The target was a toxin from Pseudomonadota, or possibly one domain of it.

Target sequence: MRELVKRPRARQDLKDIWRYGFETWGETQADHYLAELDAGMALLREHPALGKARDELRPGYRCLQINEHLVYYLVTPSVIRIVRVLHVRMDPDRHSLSEKNGR

Starting nanobody, numbered sequentially along the chain: QVQLQESGGGLVQAGGSLRLSCAASGRTSEILMNGWFRQAPGKEREFVAAIGSLGGSTNYADSVKGRFTISRDNAKNTVYLQMNSLKPEDTAVYYCAAVAKEDNPPFEIYWGQGTQVTVSS

Modelled complex:
Amino acid sequence: MRELVKRPRARQDLKDIWRYGFETWGETQADHYLAELDAGMALLREHPALGKARDELRPGYRCLQINEHLVYYLVTPSVIRIVRVLHVRMDPDRHSLSEKNGR
Amino acid sequence: QVQLQESGGGLVQAGGSLRLSCAASGRTSEILMNGWFRQAPGKEREFVAAIGSLGGSTNYADSVKGRFTISRDNAKNTVYLQMNSLKPEDTAVYYCAAVAKEDNPPFEIYWGQGTQVTVSS
Repeated sequence: MRELVKRPRARQDLKDIWRYGFETWGETQADHYLAELDAGMALLREHPALGKARDELRPGYRCLQINEHLVYYLVTPSVIRIVRVLHVRMDPDRHSLSEKNGR
Repeated sequence: QVQLQESGGGLVQAGGSLRLSCAASGRTSEILMNGWFRQAPGKEREFVAAIGSLGGSTNYADSVKGRFTISRDNAKNTVYLQMNSLKPEDTAVYYCAAVAKEDNPPFEIYWGQGTQVTVSS
């Protein structure tokens, strides 16, 4: 089973999502929203191909939608690498997926 | 803890339909996502479909998209897999899964015992 690893930018994305949720709905709902994101990402360890292929953005990229967010990730033999977590209305080309290398 | 029980498997001719059910019991309020997986003899377990606890977020394997539908009845703590236009390639043991919130580790994946689906040509 592959290890699930989050890039620094993806970890920041999750913090920003939580902060927005806290400011909008309060702590309980923000925590639940993050828990669903985390559960969906955990399921990627069982099935790395759960998300749709997005090779047109970058070769090997996949995308899993959970609620209103898209989890962008890569699959290697040993890891599932979470690259970004963006709102469905955000343009992935404008939110640099190349930051995956800066881990 | 969460316990899962599948039902609805059986023998069906190609082109036919089956509906699988997965009843959950125990700490079902901790379930965040449910899924269906399948395993044919001599092959690795593969993903079929997944649904979030609120029922709005669904994902399907390409091989079943358009033919299978996952759904959830929260009042019954039951997840369904409606399988239409069945093919011999769909023959497998079907497992339901639940990803539940836990304290340590922070998530646990629970599995049912499986239900056999056999599609004859």

All structures and binding effects here came from computation, and none were measured.

## Round 1: I109H

In the I109H variant, predicted recognition of the target was poorer than in the starting nanobody, our first template. The mutation put a polar ring in place of a hydrophobic side chain in CDR3. Neither design docked convincingly, so we had no contacts to explain the difference.

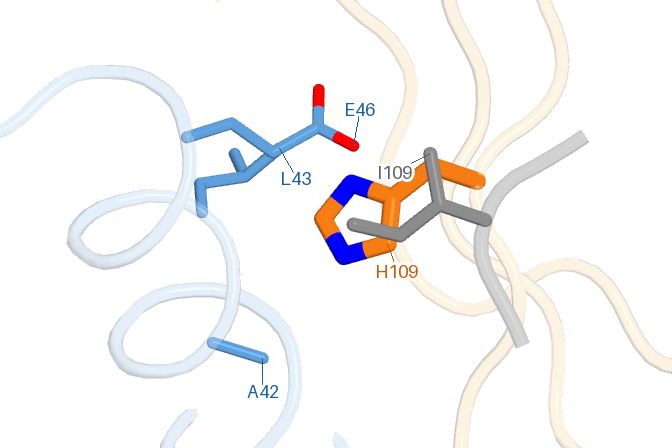
I109H near target A42, L43 and E46, with the old side chain gray, the new one orange and the target's residues blue. Here and below, any dashes link polar atoms that lie close in one sampled model; the discussion ignores those that don't recur across predictions.

## Round 2: N59I/I109R

Adding N59I/I109R to the binder was expected to make binding weaker. CDR2 traded an amide for a hydrophobic group, and CDR3 took on a positive charge. The placement on the target remained uncertain, and we could not separate the two effects.

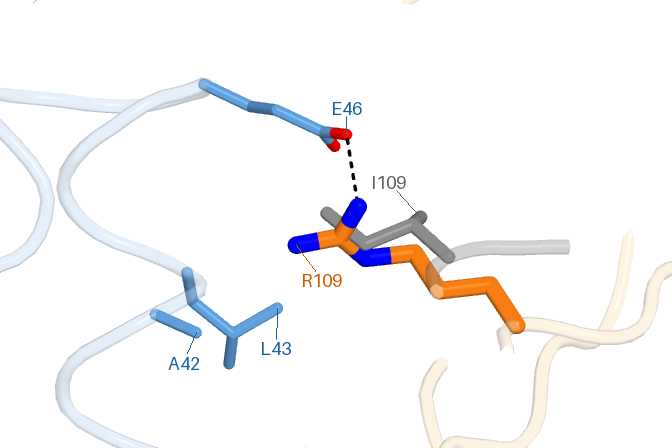
I109R with target A42, L43 and E46.

## Round 3: S53V/N59D

Taken as a pair, S53V/N59D appeared to disfavor binding in the model. Both were in CDR2, where valine replaced a small polar residue and aspartate added a negative charge. Again there was no reliable complex to interpret.

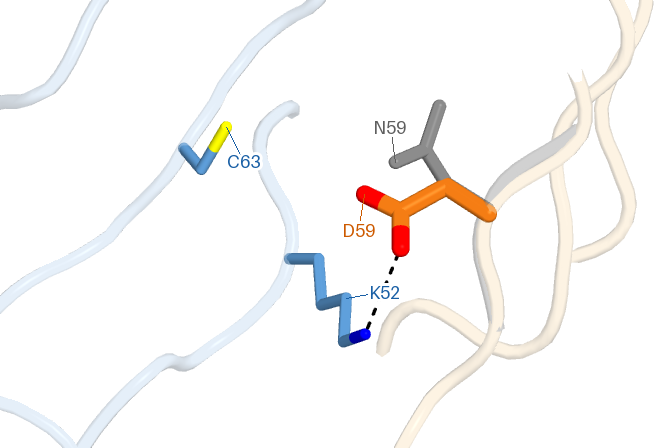
N59D with target K52 and C63, the old binder laid onto the new pose.

## Round 4: S57R

With S57R in place, predicted binding was weaker than for the template. A long, positive side chain in CDR2 did nothing to settle the docking, and the cause of the drop stayed unclear. We were still working from the starting sequence.

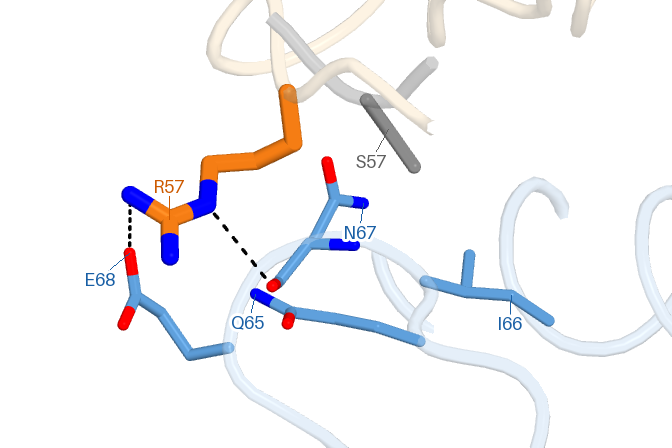
S57R with target Q65, I66, N67 and E68.

## Round 5: M33I

Once M33I was introduced, the nanobody became a tighter binder in the prediction. It now had a credible pose, with I33 in CDR1 resting against A39 on a target helix. Alanine leaves room for a partner to come close, and isoleucine, stiffer than methionine, may have settled there more readily. This became the template.

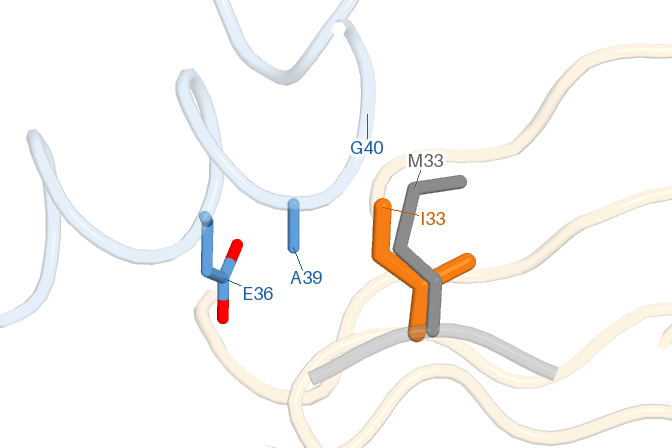
M33I with target E36, A39 and G40.

## Round 6: G55S/I109T

In the G55S/I109T variant, modelled recognition improved over the template. In CDR2, G55 had made no consistent contact, whereas S55 hydrogen-bonded to target E36 through both backbone and side chain. A hydroxyl is a natural partner for a carboxylate. In CDR3, T109 lay against target E46, as isoleucine had.

Elsewhere, binder R45 and W111 came to rest on target H47, and binder S53 lost a hydrogen bond to target H32. The bonds to E36 offered a plausible explanation, but neither mutation was tested alone. Both were carried forward.

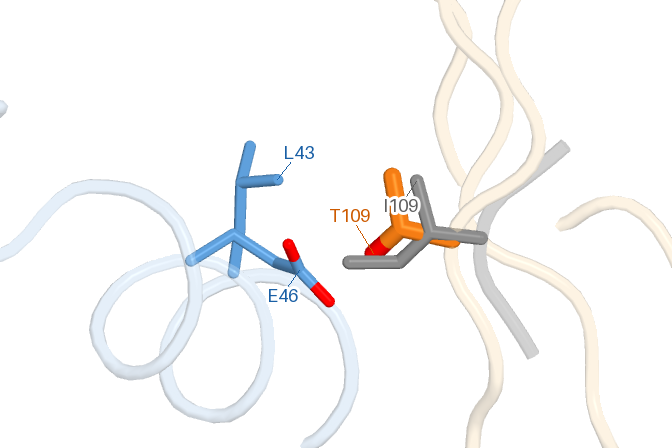
I109T with target L43 and E46.

## Round 7: L54T/T109R

Adding L54T/T109R was expected to make binding much weaker. L54 in CDR2 had covered target H32 and E36, with a backbone hydrogen bond to the latter, and T109 had touched target E46. The variant had no dependable pose. Threonine may have been too short to cover that patch. Arginine beside a glutamate sounds attractive, yet both variants carrying R109 fared badly, each with a second mutation present.

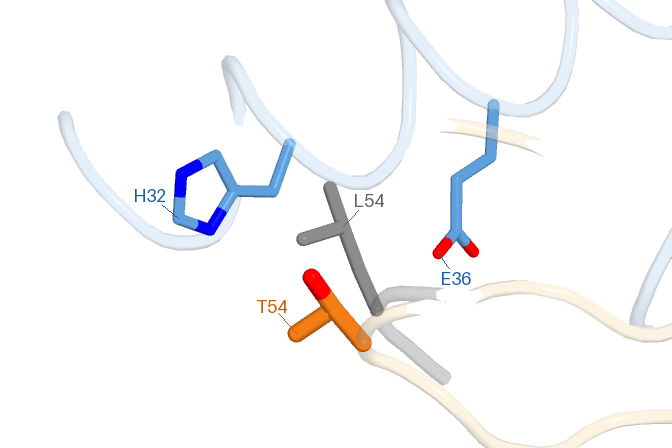
L54T with target H32 and E36.

## Round 8: I33Y/N59Q

Taken together, I33Y/N59Q appeared to be binding-neutral in the model. At binder position 33, contact moved from target A39 to G40 and L43, and glycine can leave room for a ring. N59 had hydrogen-bonded to the backbone of target Q65, while the longer Q59 only grazed Q65 and I66. A gain may have offset a loss, or neither mattered much. We kept the template.

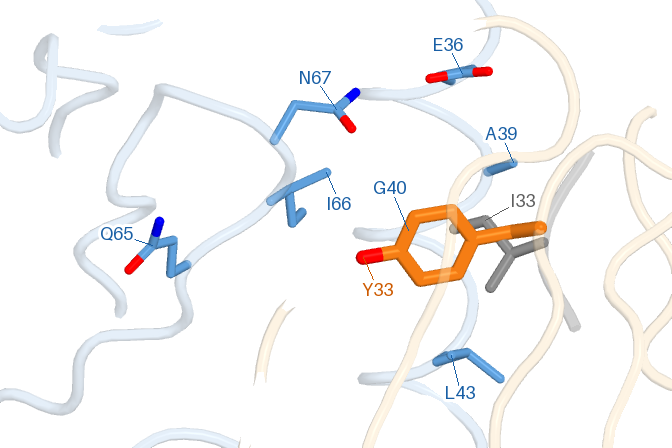
I33Y with target E36, A39, G40, L43, Q65, I66 and N67.

## Round 9: S53F

With S53F in place, computed binding was weaker than for the template. Serine and phenylalanine both just brushed target E36, so the contacts did not explain the result. The ring added bulk to CDR2 without finding a new partner.

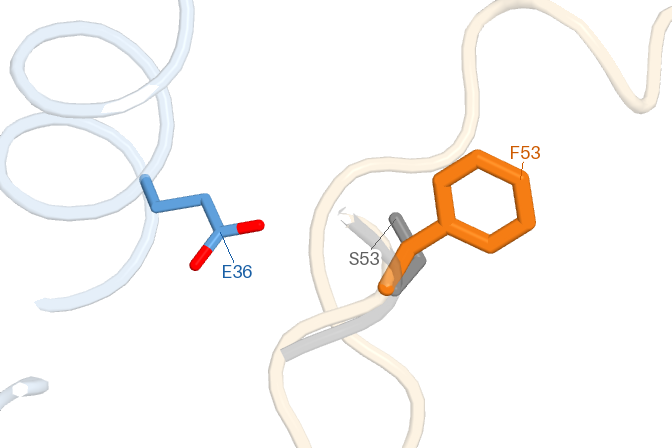
S53F with target E36.

## Round 10: I33M/N59K

Once I33M/N59K was introduced, the nanobody was predicted to be a far weaker binder. The template had I33 against target A39 and N59 bonded to the target's Q65 backbone, but the variant could not be placed with confidence. That echoed the earlier designs with M33, although the lysine may also have contributed.

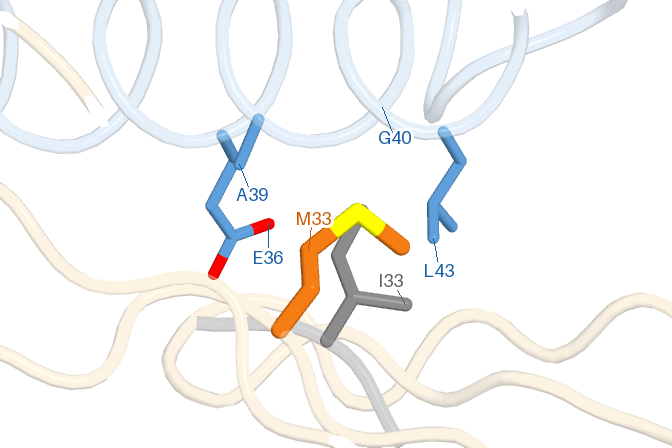
I33M with target E36, A39, G40 and L43.

## Round 11: V99S

In the V99S variant, predicted recognition was far poorer than in the template. V99 in CDR3 had sat against target A39 and L43, a hydrophobic pair one helical turn apart. With serine, the docking became unreliable. A small hydroxyl group was presumably a poor match for that nonpolar surface.

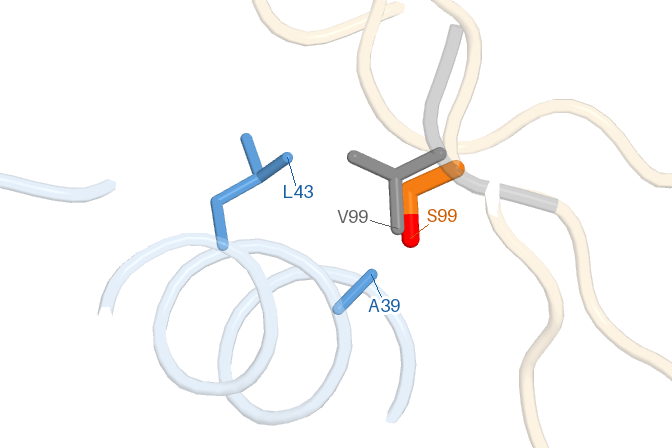
V99S with target A39 and L43.

## Round 12: V99G

Adding V99G was likewise expected to make binding much weaker. Glycine removed the side chain that had met target A39 and L43, and the pose was again lost. Since it brought no polar side chain, the simplest reading of both single mutations was that the interface needed valine's hydrophobic bulk.

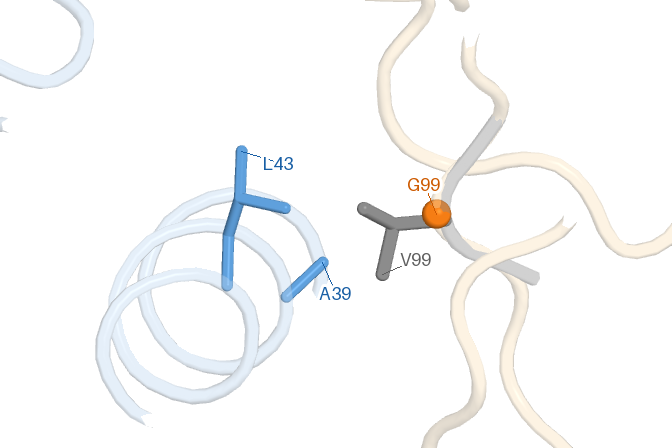
V99G with target A39 and L43, the variant laid onto the earlier design's pose.

## Round 13: F107G

Taken on its own, F107G appeared to disfavor binding in the model. F107 in CDR3 had spread across target D38, A39 and A42, whereas glycine hardly reached A42. The likely cost was leaving that stretch of helix uncovered, with no other interaction in return.

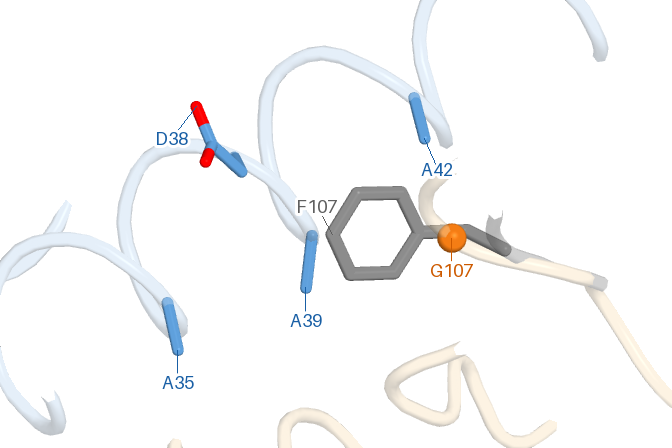
F107G with target A35, D38, A39 and A42.

## Round 14: L54F/S57Y

With L54F/S57Y in place, predicted binding was stronger than for the template. F54 preserved leucine's contacts with target H32 and E36, including the backbone hydrogen bond. S57 had touched only target N67, while Y57 also reached Q65 on a target strand, packing against it and forming a hydrogen bond.

Tyrosine offers a broad face and a polar tip, which could suit these amide side chains. We could not divide the credit between the two rings, and both entered the template.

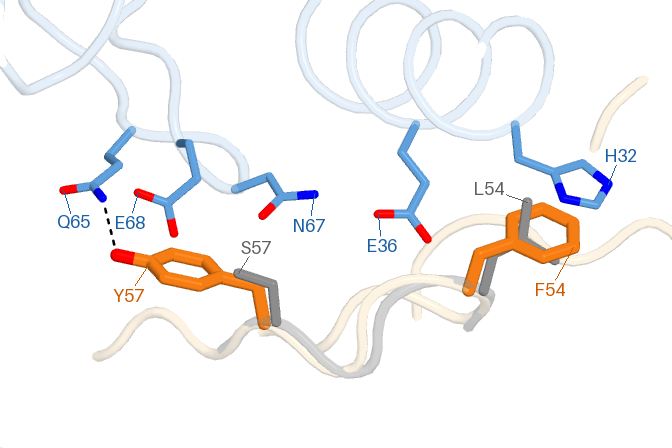
L54F/S57Y with target H32, E36, Q65, N67 and E68.

## Round 15: Y57T/V99I

Once Y57T/V99I was introduced, the nanobody became a far weaker binder in the prediction. T57 still touched target N67 but gave up both interactions with Q65. I99 met target A39 and L43, as valine had. Meanwhile, binder F54, F107 and T109 lost their packing against target E36, A42 and E46, respectively.

Such scattered losses suggested that the whole binder had shifted. The larger isoleucine might have wedged it away, or the missing tyrosine might have loosened it.

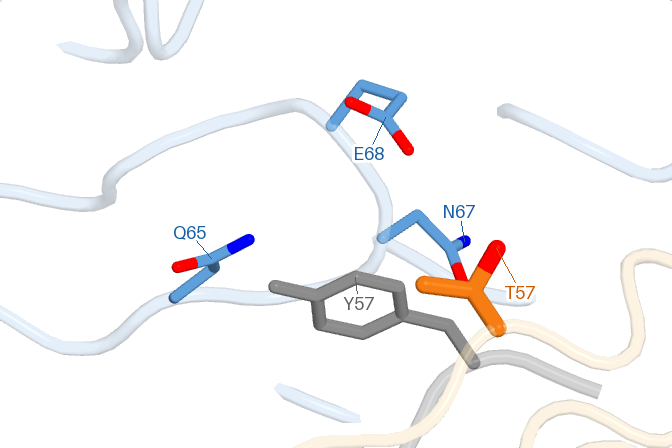
Y57T with target Q65, N67 and E68.

## Round 16: T109W

In the T109W variant, modelled recognition was poorer than in the template. Tryptophan kept the contact with target E46 and added L43, and binder F47 picked up target H47. However, framework residues F37 and R45 came away from target L50 and H47, and binder F54 lost its backbone bond to target E36. The large ring seemed to gain local contact at the expense of the wider fit.

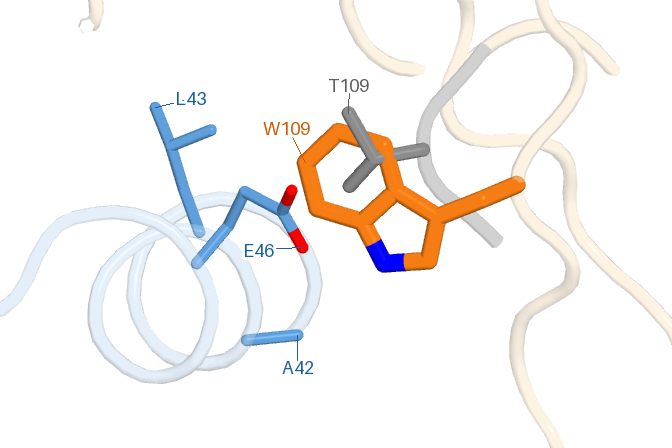
T109W with target A42, L43 and E46.

## Round 17: F107S/T109V

Adding F107S/T109V was expected to leave binding about the same. S107 replaced the ring's packing on target D38, A39 and A42 with a hydrogen bond to D38. V109 touched target L43 as well as E46, while binder F37 lost target L50.

Unlike glycine in round 13, serine had a polar contact to offer. That bond, the valine, or both may have made up for the missing ring. The template stayed unchanged.

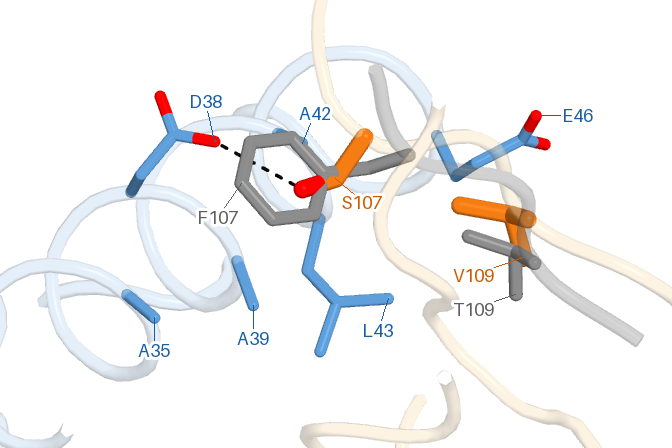
F107S/T109V with target A35, D38, A39, A42, L43 and E46.

## Round 18: L32T

Taken on its own, L32T appeared to favor binding in the model. In CDR1, leucine had rested on target A35 and A39, and threonine kept both while adding E36. Binder S55 gained a hydrogen bond to target N67, and binder F107 reached target A35. Binder Y57 moved onto target E36, giving up its packing and hydrogen bond with Q65.

The shorter side chain may have let the loops sit closer to the helix. It also appeared that the bond to Q65 was dispensable. We carried L32T forward.

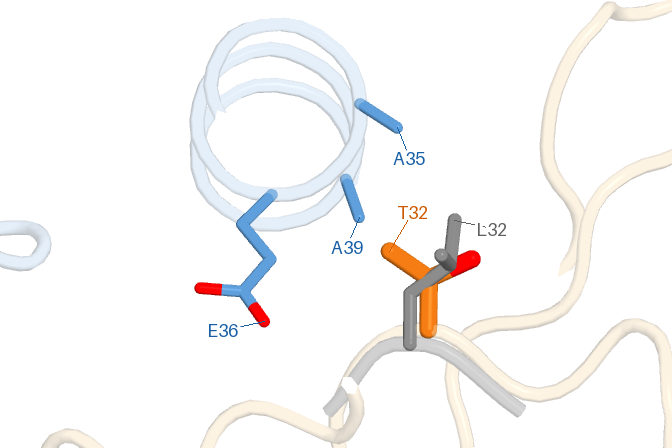
L32T with target A35, E36 and A39.

## Round 19: F107I

With F107I in place, predicted binding was weaker than for the template. Phenylalanine had spanned target A35, D38, A39 and A42, but isoleucine held only D38 and A42. Being hydrophobic was apparently not enough, since isoleucine had neither the ring's reach nor serine's hydroxyl for D38.

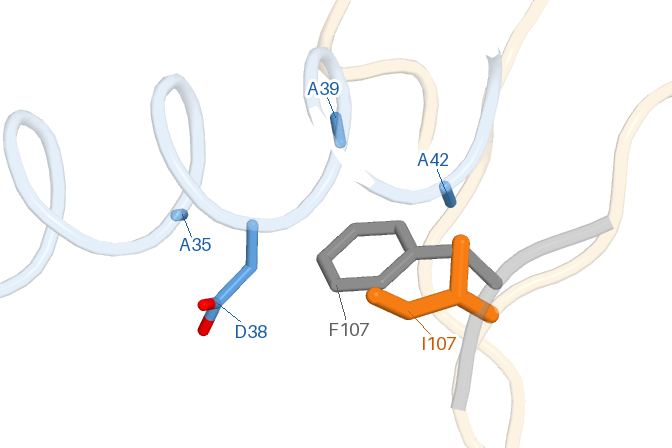
F107I with target A35, D38, A39 and A42.

## The resulting design

The best design came from round 18 and carried L32T/M33I/L54F/G55S/S57Y/I109T. It was predicted to bind far better than the starting nanobody, with moderate confidence in the modelled interface.

Final sequence: QVQLQESGGGLVQAGGSLRLSCAASGRTSEITINGWFRQAPGKEREFVAAIGSFSGYTNYADSVKGRFTISRDNAKNTVYLQMNSLKPEDTAVYYCAAVAKEDNPPFETYWGQGTQVTVSS

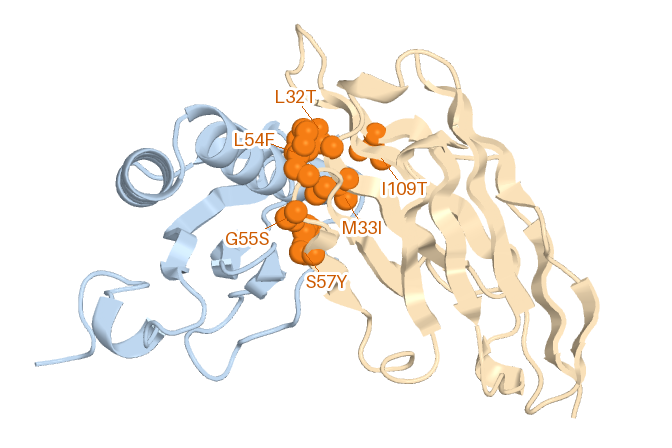
The final complex, with the target pale blue, the binder pale orange and the side chains that differ from the start as orange spheres.

## What this target wants

Above all, the predictions favored close coverage of the target's helical face around A35, A39, A42 and L43. On the binder, that meant a compact threonine at 32, isoleucine over methionine at 33, valine at 99 and phenylalanine at 107. Y33 and S107 were tolerated, each in one paired variant.

At target E36, the favored arrangement was a cluster of hydrogen bonds from the backbone of binder residues 53 to 55 and the S55 hydroxyl. Aromatic rings flanked it, with binder F54 on target H32 and E36, and binder Y57 on target E36, I66 and N67. Those rings were only ever introduced together.

Near target E46, the predictions favored a modest side chain at binder position 109, such as threonine. The framework completed the modelled interface, with F37 on target L43 and H47, R45 on target H47, and F47 on target L50. Binder D62 formed a salt bridge with target K52, which also lay close to the like charge of binder K65. None of these framework positions was varied.

The predictions argued against serine or glycine at binder position 99, glycine or isoleucine at 107, phenylalanine at 53, and histidine or tryptophan at 109. Every variant that introduced a charged residue also fared worse, though most carried a second mutation and none docked reliably. Throughout, a new contact was worth judging by what happened to the rest of the interface.